Mutating a nanobody against a Listeria Tox-MPTase4 protein

The target is a Tox-MPTase4 domain-containing protein from Listeria, and the sequence used here may be just one domain of it.

Target sequence: MEVVQKGDGTLAYAPKSDFHSPQLNIDGNASYSALMHEQQHYLDDLANGFPGNEFNFQVTNRLKSEFHAYMKEIKIAEQAGNKILANQLFENYIREKNQILYGVSNY

Starting nanobody (VHH) sequence: QVQLQESGGGLVQPGGSLRLSCAASGSTVSTSIVGWYRQAPGKQREPVAISLLGGITVYAEPVKGRFTISRDNAQNKVYLQMNSLKPEDTAVYYCWLHTKALGRGSWGQGTQVTVSS

In silico complex, binder last:
Amino acid sequence: MEVVQKGDGTLAYAPKSDFHSPQLNIDGNASYSALMHEQQHYLDDLANGFPGNEFNFQVTNRLKSEFHAYMKEIKIAEQAGNKILANQLFENYIREKNQILYGVSNY
Amino acid sequence: QVQLQESGGGLVQPGGSLRLSCAASGSTVSTSIVGWYRQAPGKQREPVAISLLGGITVYAEPVKGRFTISRDNAQNKVYLQMNSLKPEDTAVYYCWLHTKALGRGSWGQGTQVTVSS
């Protein structure tokens, strides 16, 4: 896995493609919670043997990976006693889940 | 309050080596995400090497095989060993640290590395 910064303020894990190995795009000013979210995507991809983009485009796999990543963030917020952030993260998870299940029709 | 102090920068010829050091206080290196960023004149600051939790290290493609990030947990320090230096490596190098208790990552003031013949 390589580390990059694309200059657009993005914080993301990118699975391997024909053009690159797995990439972790890190904005050094991102929150700890956001960094742990993207690290969880790497850990899930590692556990699956880095199967590439086709596997990750399957809806059930996207739902599992986002659930794991948001639950990591929510747990961190709860351990810190930050109920407001934990609730906001849960709302963000629900929004992401609906985007995955229904696409843009739920905007 | 987390404070990070870099040292070890300087002027070096192409093909040379430097070891950057970062002394951390106010946080524990062994339980933190740590790394090095660099900024060349007129360019955005970019990651060079990051040591994640769980023994995972990641490098920018231009430095793979030449640079090595490491930790000294007993002294609460982070290092960047830079070998086979190239003029393109000329930049200010920043130590970076992030941990569960921080809202944002912490930055050092930077140390200049200049690779020139």

The site on the target spans an N-terminal strand (Met1 to Val3), a stretch of strand and loop (Leu24 to Ser31) and a helical face bearing Tyr32, Leu35, Met36, Gln39, Tyr42 and Leu43. Numbering is sequential along each chain and follows no antibody scheme.

All structures and mutation effects here are computed, not measured. Each variant is compared with its parent, the best design so far.

1. R104L changes a CDR3 arginine that only grazes target Asn29 and Ala30. The variant probably binds about as strongly as the parent and is not kept. Leu104 rests against target Asn29, which loses its hydrogen bond to binder Trp107. Small gains elsewhere may offset that loss.

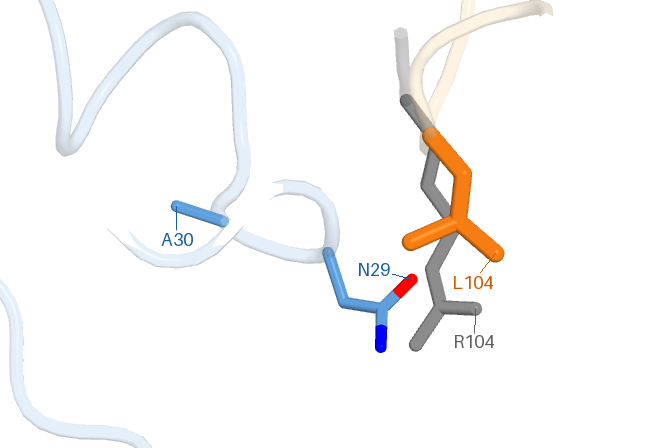
R104L beside target Asn29 and Ala30, with the old side chain gray, the new one orange and target residues blue. Each close-up shows one of several predicted models, with close polar atoms joined by dashes; only those that persist from model to model count as bonds in the text.

2. I50W+L52T alters CDR2, where Ile50 contacts target Val3 and Ile26, and Leu52 contacts target Gln39. This variant is predicted to be a weaker binder than the parent and is dropped. It cannot be placed reliably on the target. Tryptophan may crowd the interface or threonine may offer too little nonpolar surface, but the two effects cannot be separated.

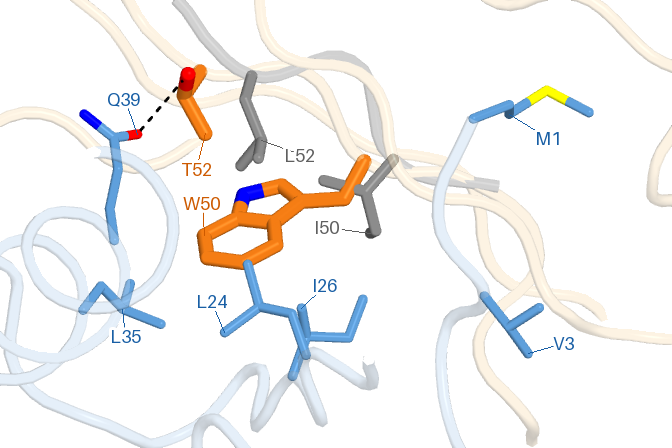
I50W+L52T with target Val3, Leu24, Ile26 and Gln39.

3. L53V shortens a CDR2 leucine in faint contact with target Tyr32 and Gln39. The prediction flags little change in affinity, so the parent stays. Val53 meets target Met36 and makes a backbone hydrogen bond with target Gln39, while binder Trp107 loses its bond to target Asn29. These changes may cancel.

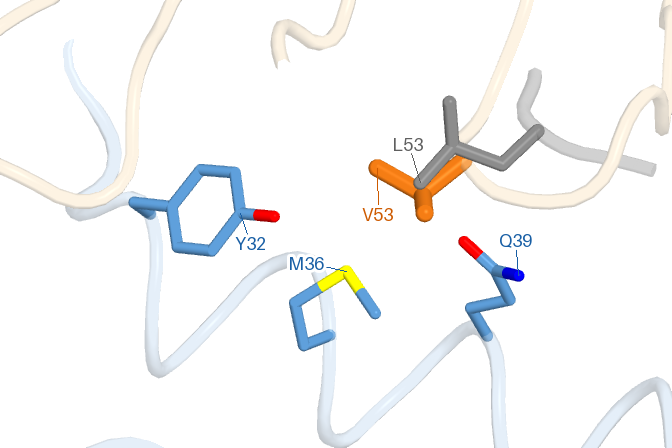
L53V with target Tyr32, Met36 and Gln39.

4. L52F+V58A changes Leu52, which lies against target Gln39, and Val58, which lies against target Met1 and Val3. With both in place, the binder is predicted to outbind the parent and replaces it. Phe52 adds contacts with target Leu24 and Leu35. Ala58 keeps valine's partners, and binder Tyr59 gains a backbone hydrogen bond with target Met1. A smaller residue at 58 may let the strands pair more closely, though this variant cannot credit either mutation alone.

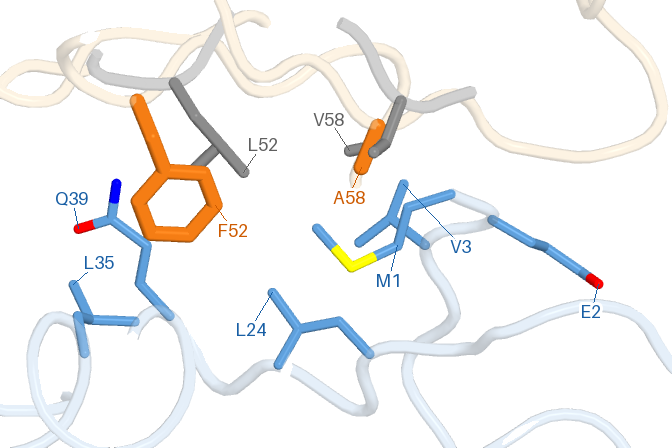
L52F+V58A with target Met1, Val3, Leu24, Leu35 and Gln39.

5. Y59S removes the ring from a CDR2 residue whose backbone pairs with target Met1 and Val3. Computed affinity holds about steady, and Tyr59 is retained. Serine makes the same main-chain hydrogen bonds, which suggests that the side chain matters little.

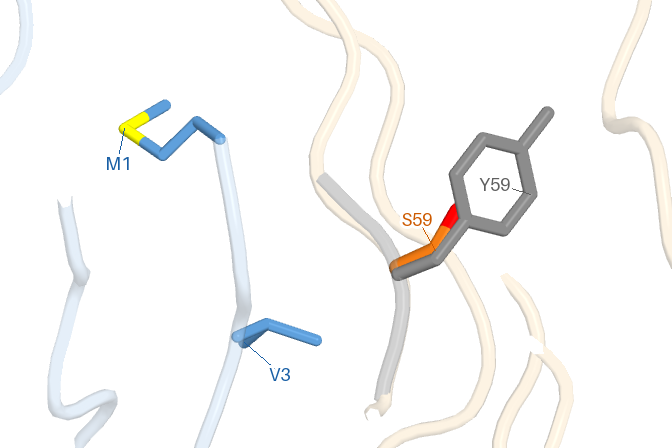
Y59S with target Met1 and Val3.

6. I33R+H98F changes CDR1 and CDR3. Ile33 sits against target Tyr32, Leu35 and Met36, while His98 touches target Ser31 and Tyr32 and hydrogen-bonds to the target backbone at Ala30 and Tyr32. The pair is predicted to be very unfavorable for binding and is discarded. No dependable binding arrangement emerges. Burying a charge in a nonpolar patch is a plausible cause, and the larger ring at 98 may contribute.

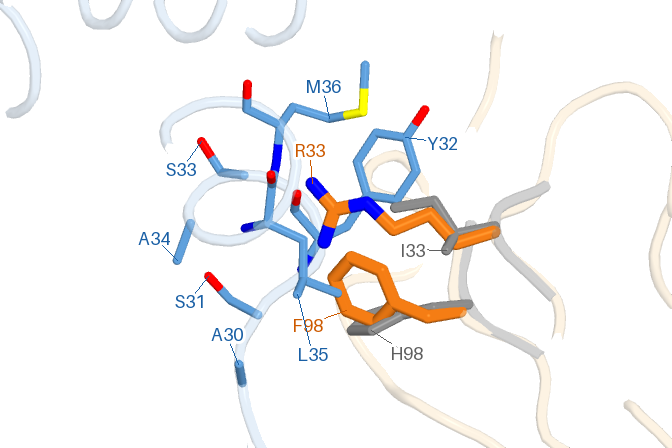
I33R+H98F laid onto the parent's pose, with target Ala30, Tyr32, Leu35 and Met36.

7. A58I+H98Y enlarges Ala58, beside target Met1 and Val3, and His98, beside target Ala30 to Tyr32. The variant is expected to bind far less strongly, so the parent stands. Its position on the target is uncertain. Either side chain could be too bulky for a spot so near the target backbone.

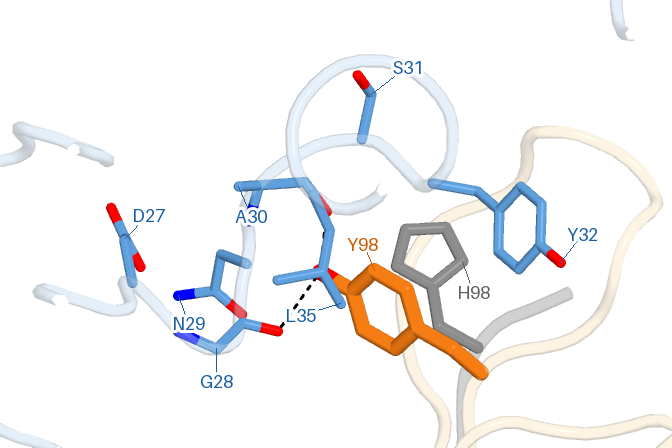
The H98Y mutation with target Asp27 to Tyr32 and Leu35.

8. A58N puts an amide where alanine touches target Met1 and Val3. As a variant of the parent, it is a much weaker predicted binder and is set aside. Asn58 keeps only the Val3 contact, and binder Arg45, Pro47 and Leu53 lose contacts with target Gln5, Ile26 and Gln39, respectively. A larger, polar group probably suits this nonpolar spot poorly and shifts the nanobody.

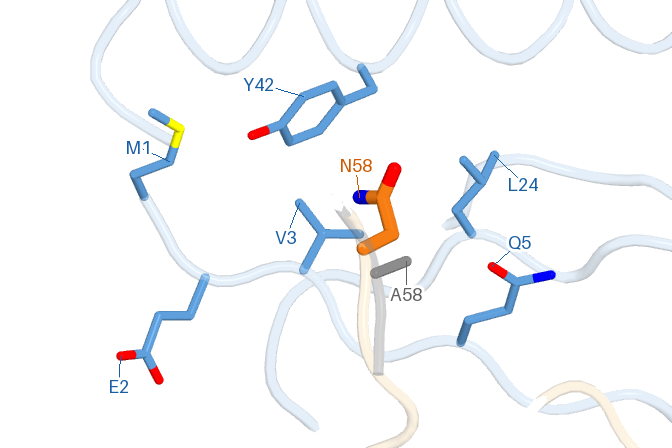
A58N with target Met1, Glu2, Val3 and Gln5.

9. I56F replaces a CDR2 isoleucine nestled against target Gln39, Tyr42 and Leu43. The prediction flags a possible affinity loss, and Ile56 stays. Phe56 still reaches Tyr42 and Leu43 but no longer Gln39, which also loses its backbone hydrogen bond with binder Leu53. The flat ring may fit this helical surface less well than a branched chain.

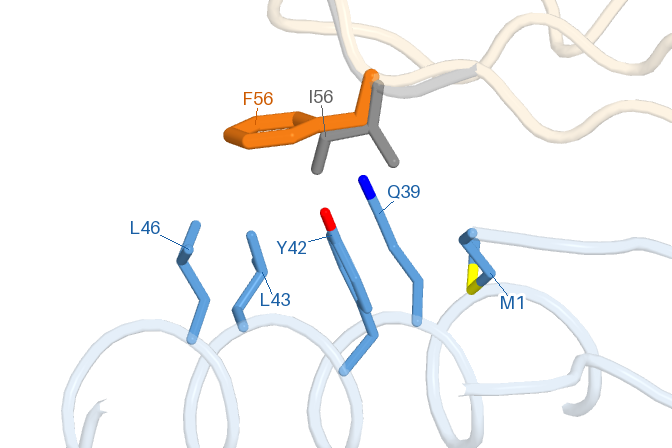
I56F with target Gln39, Tyr42 and Leu43.

10. F52W enlarges the ring that contacts target Leu24, Leu35 and Gln39. With it in place, the modelled binder underperforms the parent, which is kept. Trp52 trades target Leu35 for Met1, suggesting that it is too large to settle in the same place.

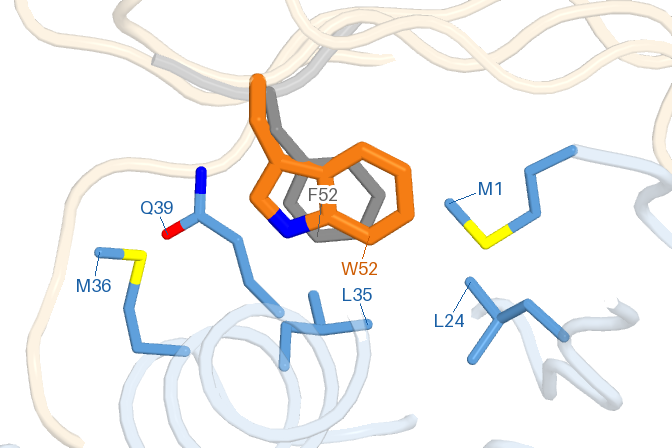
F52W with target Met1, Leu24, Leu35 and Gln39.

11. F52H puts a polar ring where phenylalanine meets target Leu24, Leu35 and Gln39. Predicted affinity goes down sharply, and the mutation is dropped. The complex is too uncertain to read contacts from, but the two target leucines would offer a buried histidine no side-chain hydrogen bonds.

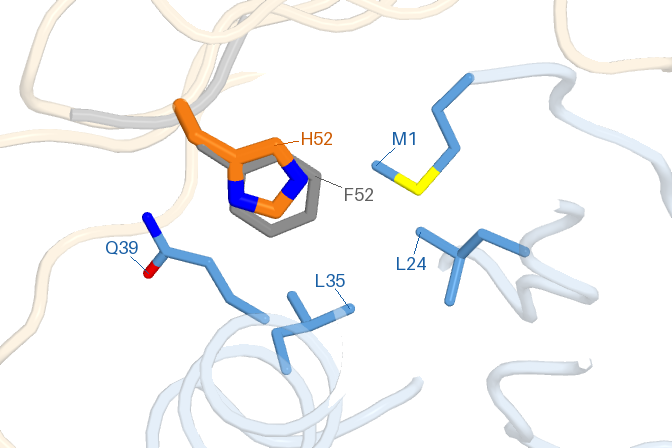
F52H laid onto the parent's pose, with target Leu24, Leu35 and Gln39.

12. I33K+Y59F changes Ile33, which covers target Tyr32, Leu35 and Met36, and Tyr59, which pairs with the target backbone at Met1 and Val3. The combination is computed to be highly unfavorable for binding and is not kept. No reliable placement results. Since position 59 tolerates serine, the charge at 33 is the likelier cause, although it is not tested alone.

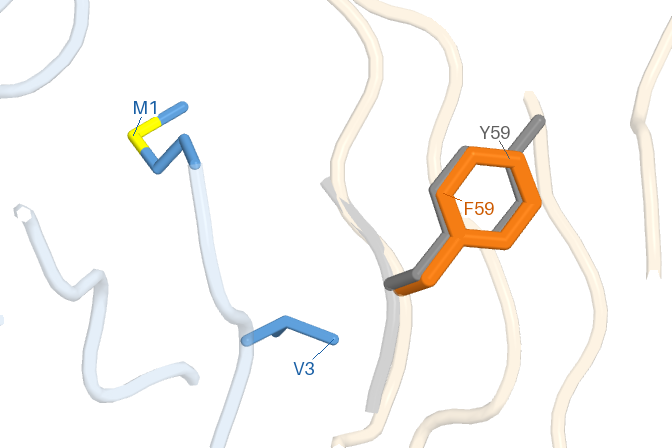
The Y59F mutation, with the variant laid onto the parent's pose beside target Met1 and Val3.

13. H98A removes the ring that touches target Ser31 and Tyr32 and hydrogen-bonds to the target backbone at Ala30 and Tyr32. The variant is predicted to bind more strongly and becomes the parent. Ala98 only brushes target Tyr32, but binder Gly103 now forms a backbone-to-backbone hydrogen bond with that residue. Removing bulk may let CDR3 settle closer, so even a hydrogen-bonding side chain can be worth replacing.

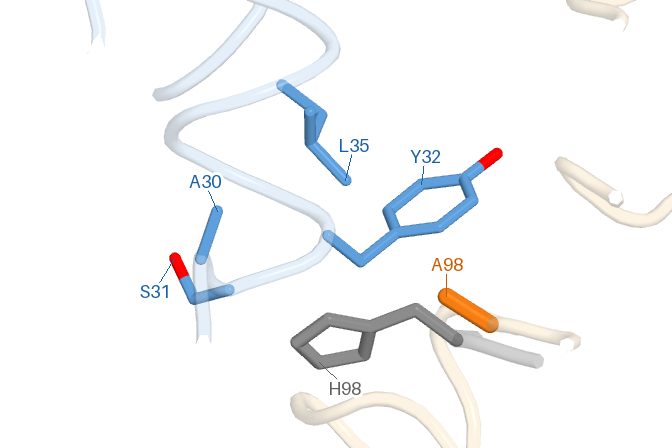
H98A with target Ala30, Ser31, Tyr32 and Leu35.

14. F52L restores the original leucine where phenylalanine now contacts target Met1, Leu24, Leu35 and Gln39. This variant is a stronger predicted binder than the parent and is carried forward. Leu52 touches only Leu24 and Gln39, while binder Leu53 gains contact with target Met36. Leucine may let CDR2 fit better despite touching less. This hints that V58A drove the gain in variant 4, though position 98 has changed since.

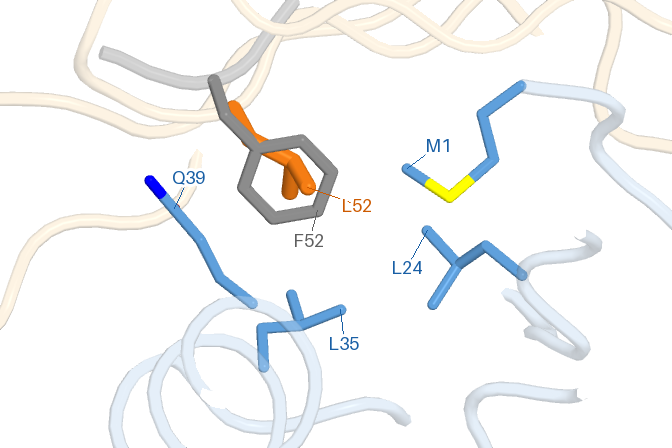
F52L with target Met1, Leu24, Leu35 and Gln39.

15. T31M+W96M changes Thr31 in CDR1, which scarcely reaches target Tyr32, and Trp96 in CDR3, which leans on target Leu35. The prediction flags a possible loss of affinity, so the parent remains. Met31 is just as peripheral, and Met96 loses Leu35 and only skims target Asn29. Lost tryptophan packing is the likelier explanation, but neither mutation is isolated.

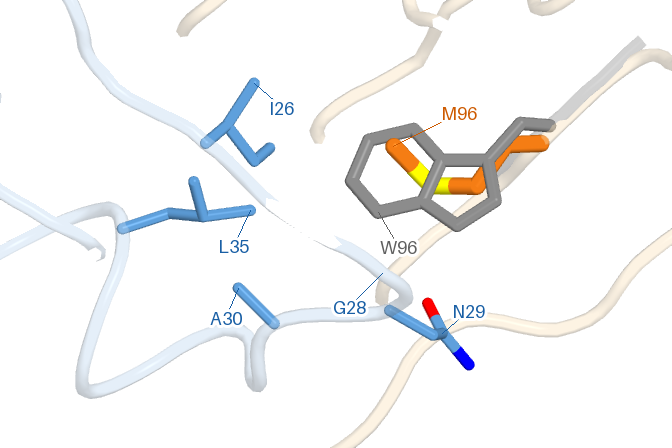
The W96M mutation with target Gly28, Asn29 and Leu35.

16. L53V is tried on the current parent, where Leu53 contacts target Tyr32 and Met36 and makes a backbone hydrogen bond with target Gln39. With valine in place, the modelled binder appears to match the parent, and Leu53 stays. All these contacts persist, so either aliphatic side chain seems to serve.

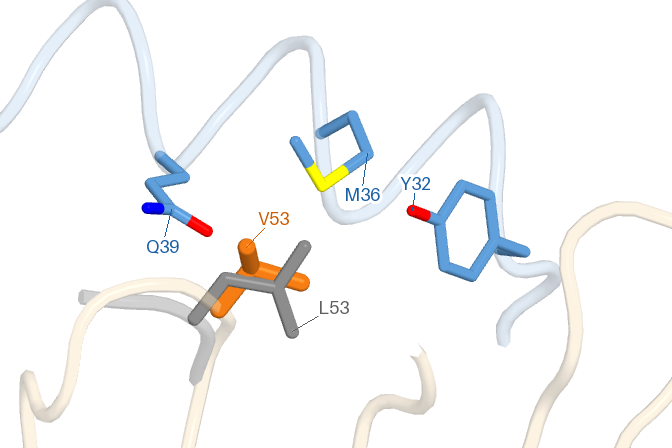
L53V with target Tyr32, Met36 and Gln39.

The best design is variant 14, which differs from the start by V58A+H98A. It is predicted to bind far better than the starting nanobody, and its interface is modelled with confidence.

Final sequence: QVQLQESGGGLVQPGGSLRLSCAASGSTVSTSIVGWYRQAPGKQREPVAISLLGGITAYAEPVKGRFTISRDNAQNKVYLQMNSLKPEDTAVYYCWLATKALGRGSWGQGTQVTVSS

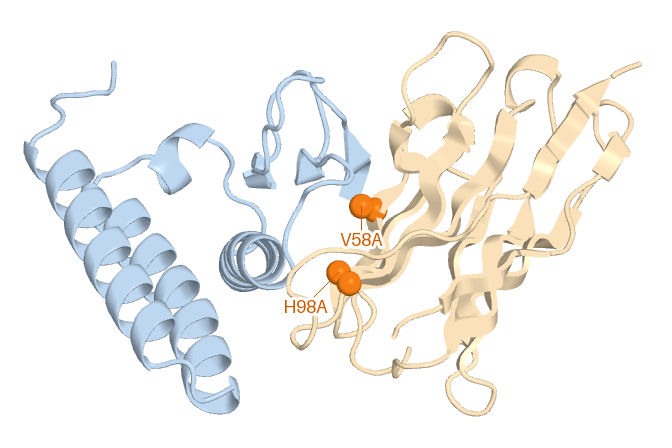
The final complex, with the target pale blue, the binder pale orange and the V58A+H98A side chains as orange spheres.

Against this target, the predictions favor nonpolar side chains on the helical face and small ones where backbones meet. Binder Ile33 covers target Tyr32, Leu35 and Met36, with binder Trp96 also on Leu35. In CDR2, they favor leucine at 52 against target Leu24 and Gln39, leucine or valine at 53, and isoleucine at 56 against target Gln39, Tyr42 and Leu43. Alanine is favored at binder positions 58 and 98, where it appears to make room for main-chain hydrogen bonds from binder residue 59 to the target's first strand and from binder Gly103 to target Tyr32. The binder side chains at 59 and 104 seem more forgiving.

The predictions argue against asparagine at 58, phenylalanine at 56, and tryptophan or especially histidine at 52. On the less certain evidence of paired mutations, they also discourage positive charge at 33, added bulk at 50, 58 or 98, and giving up Trp96.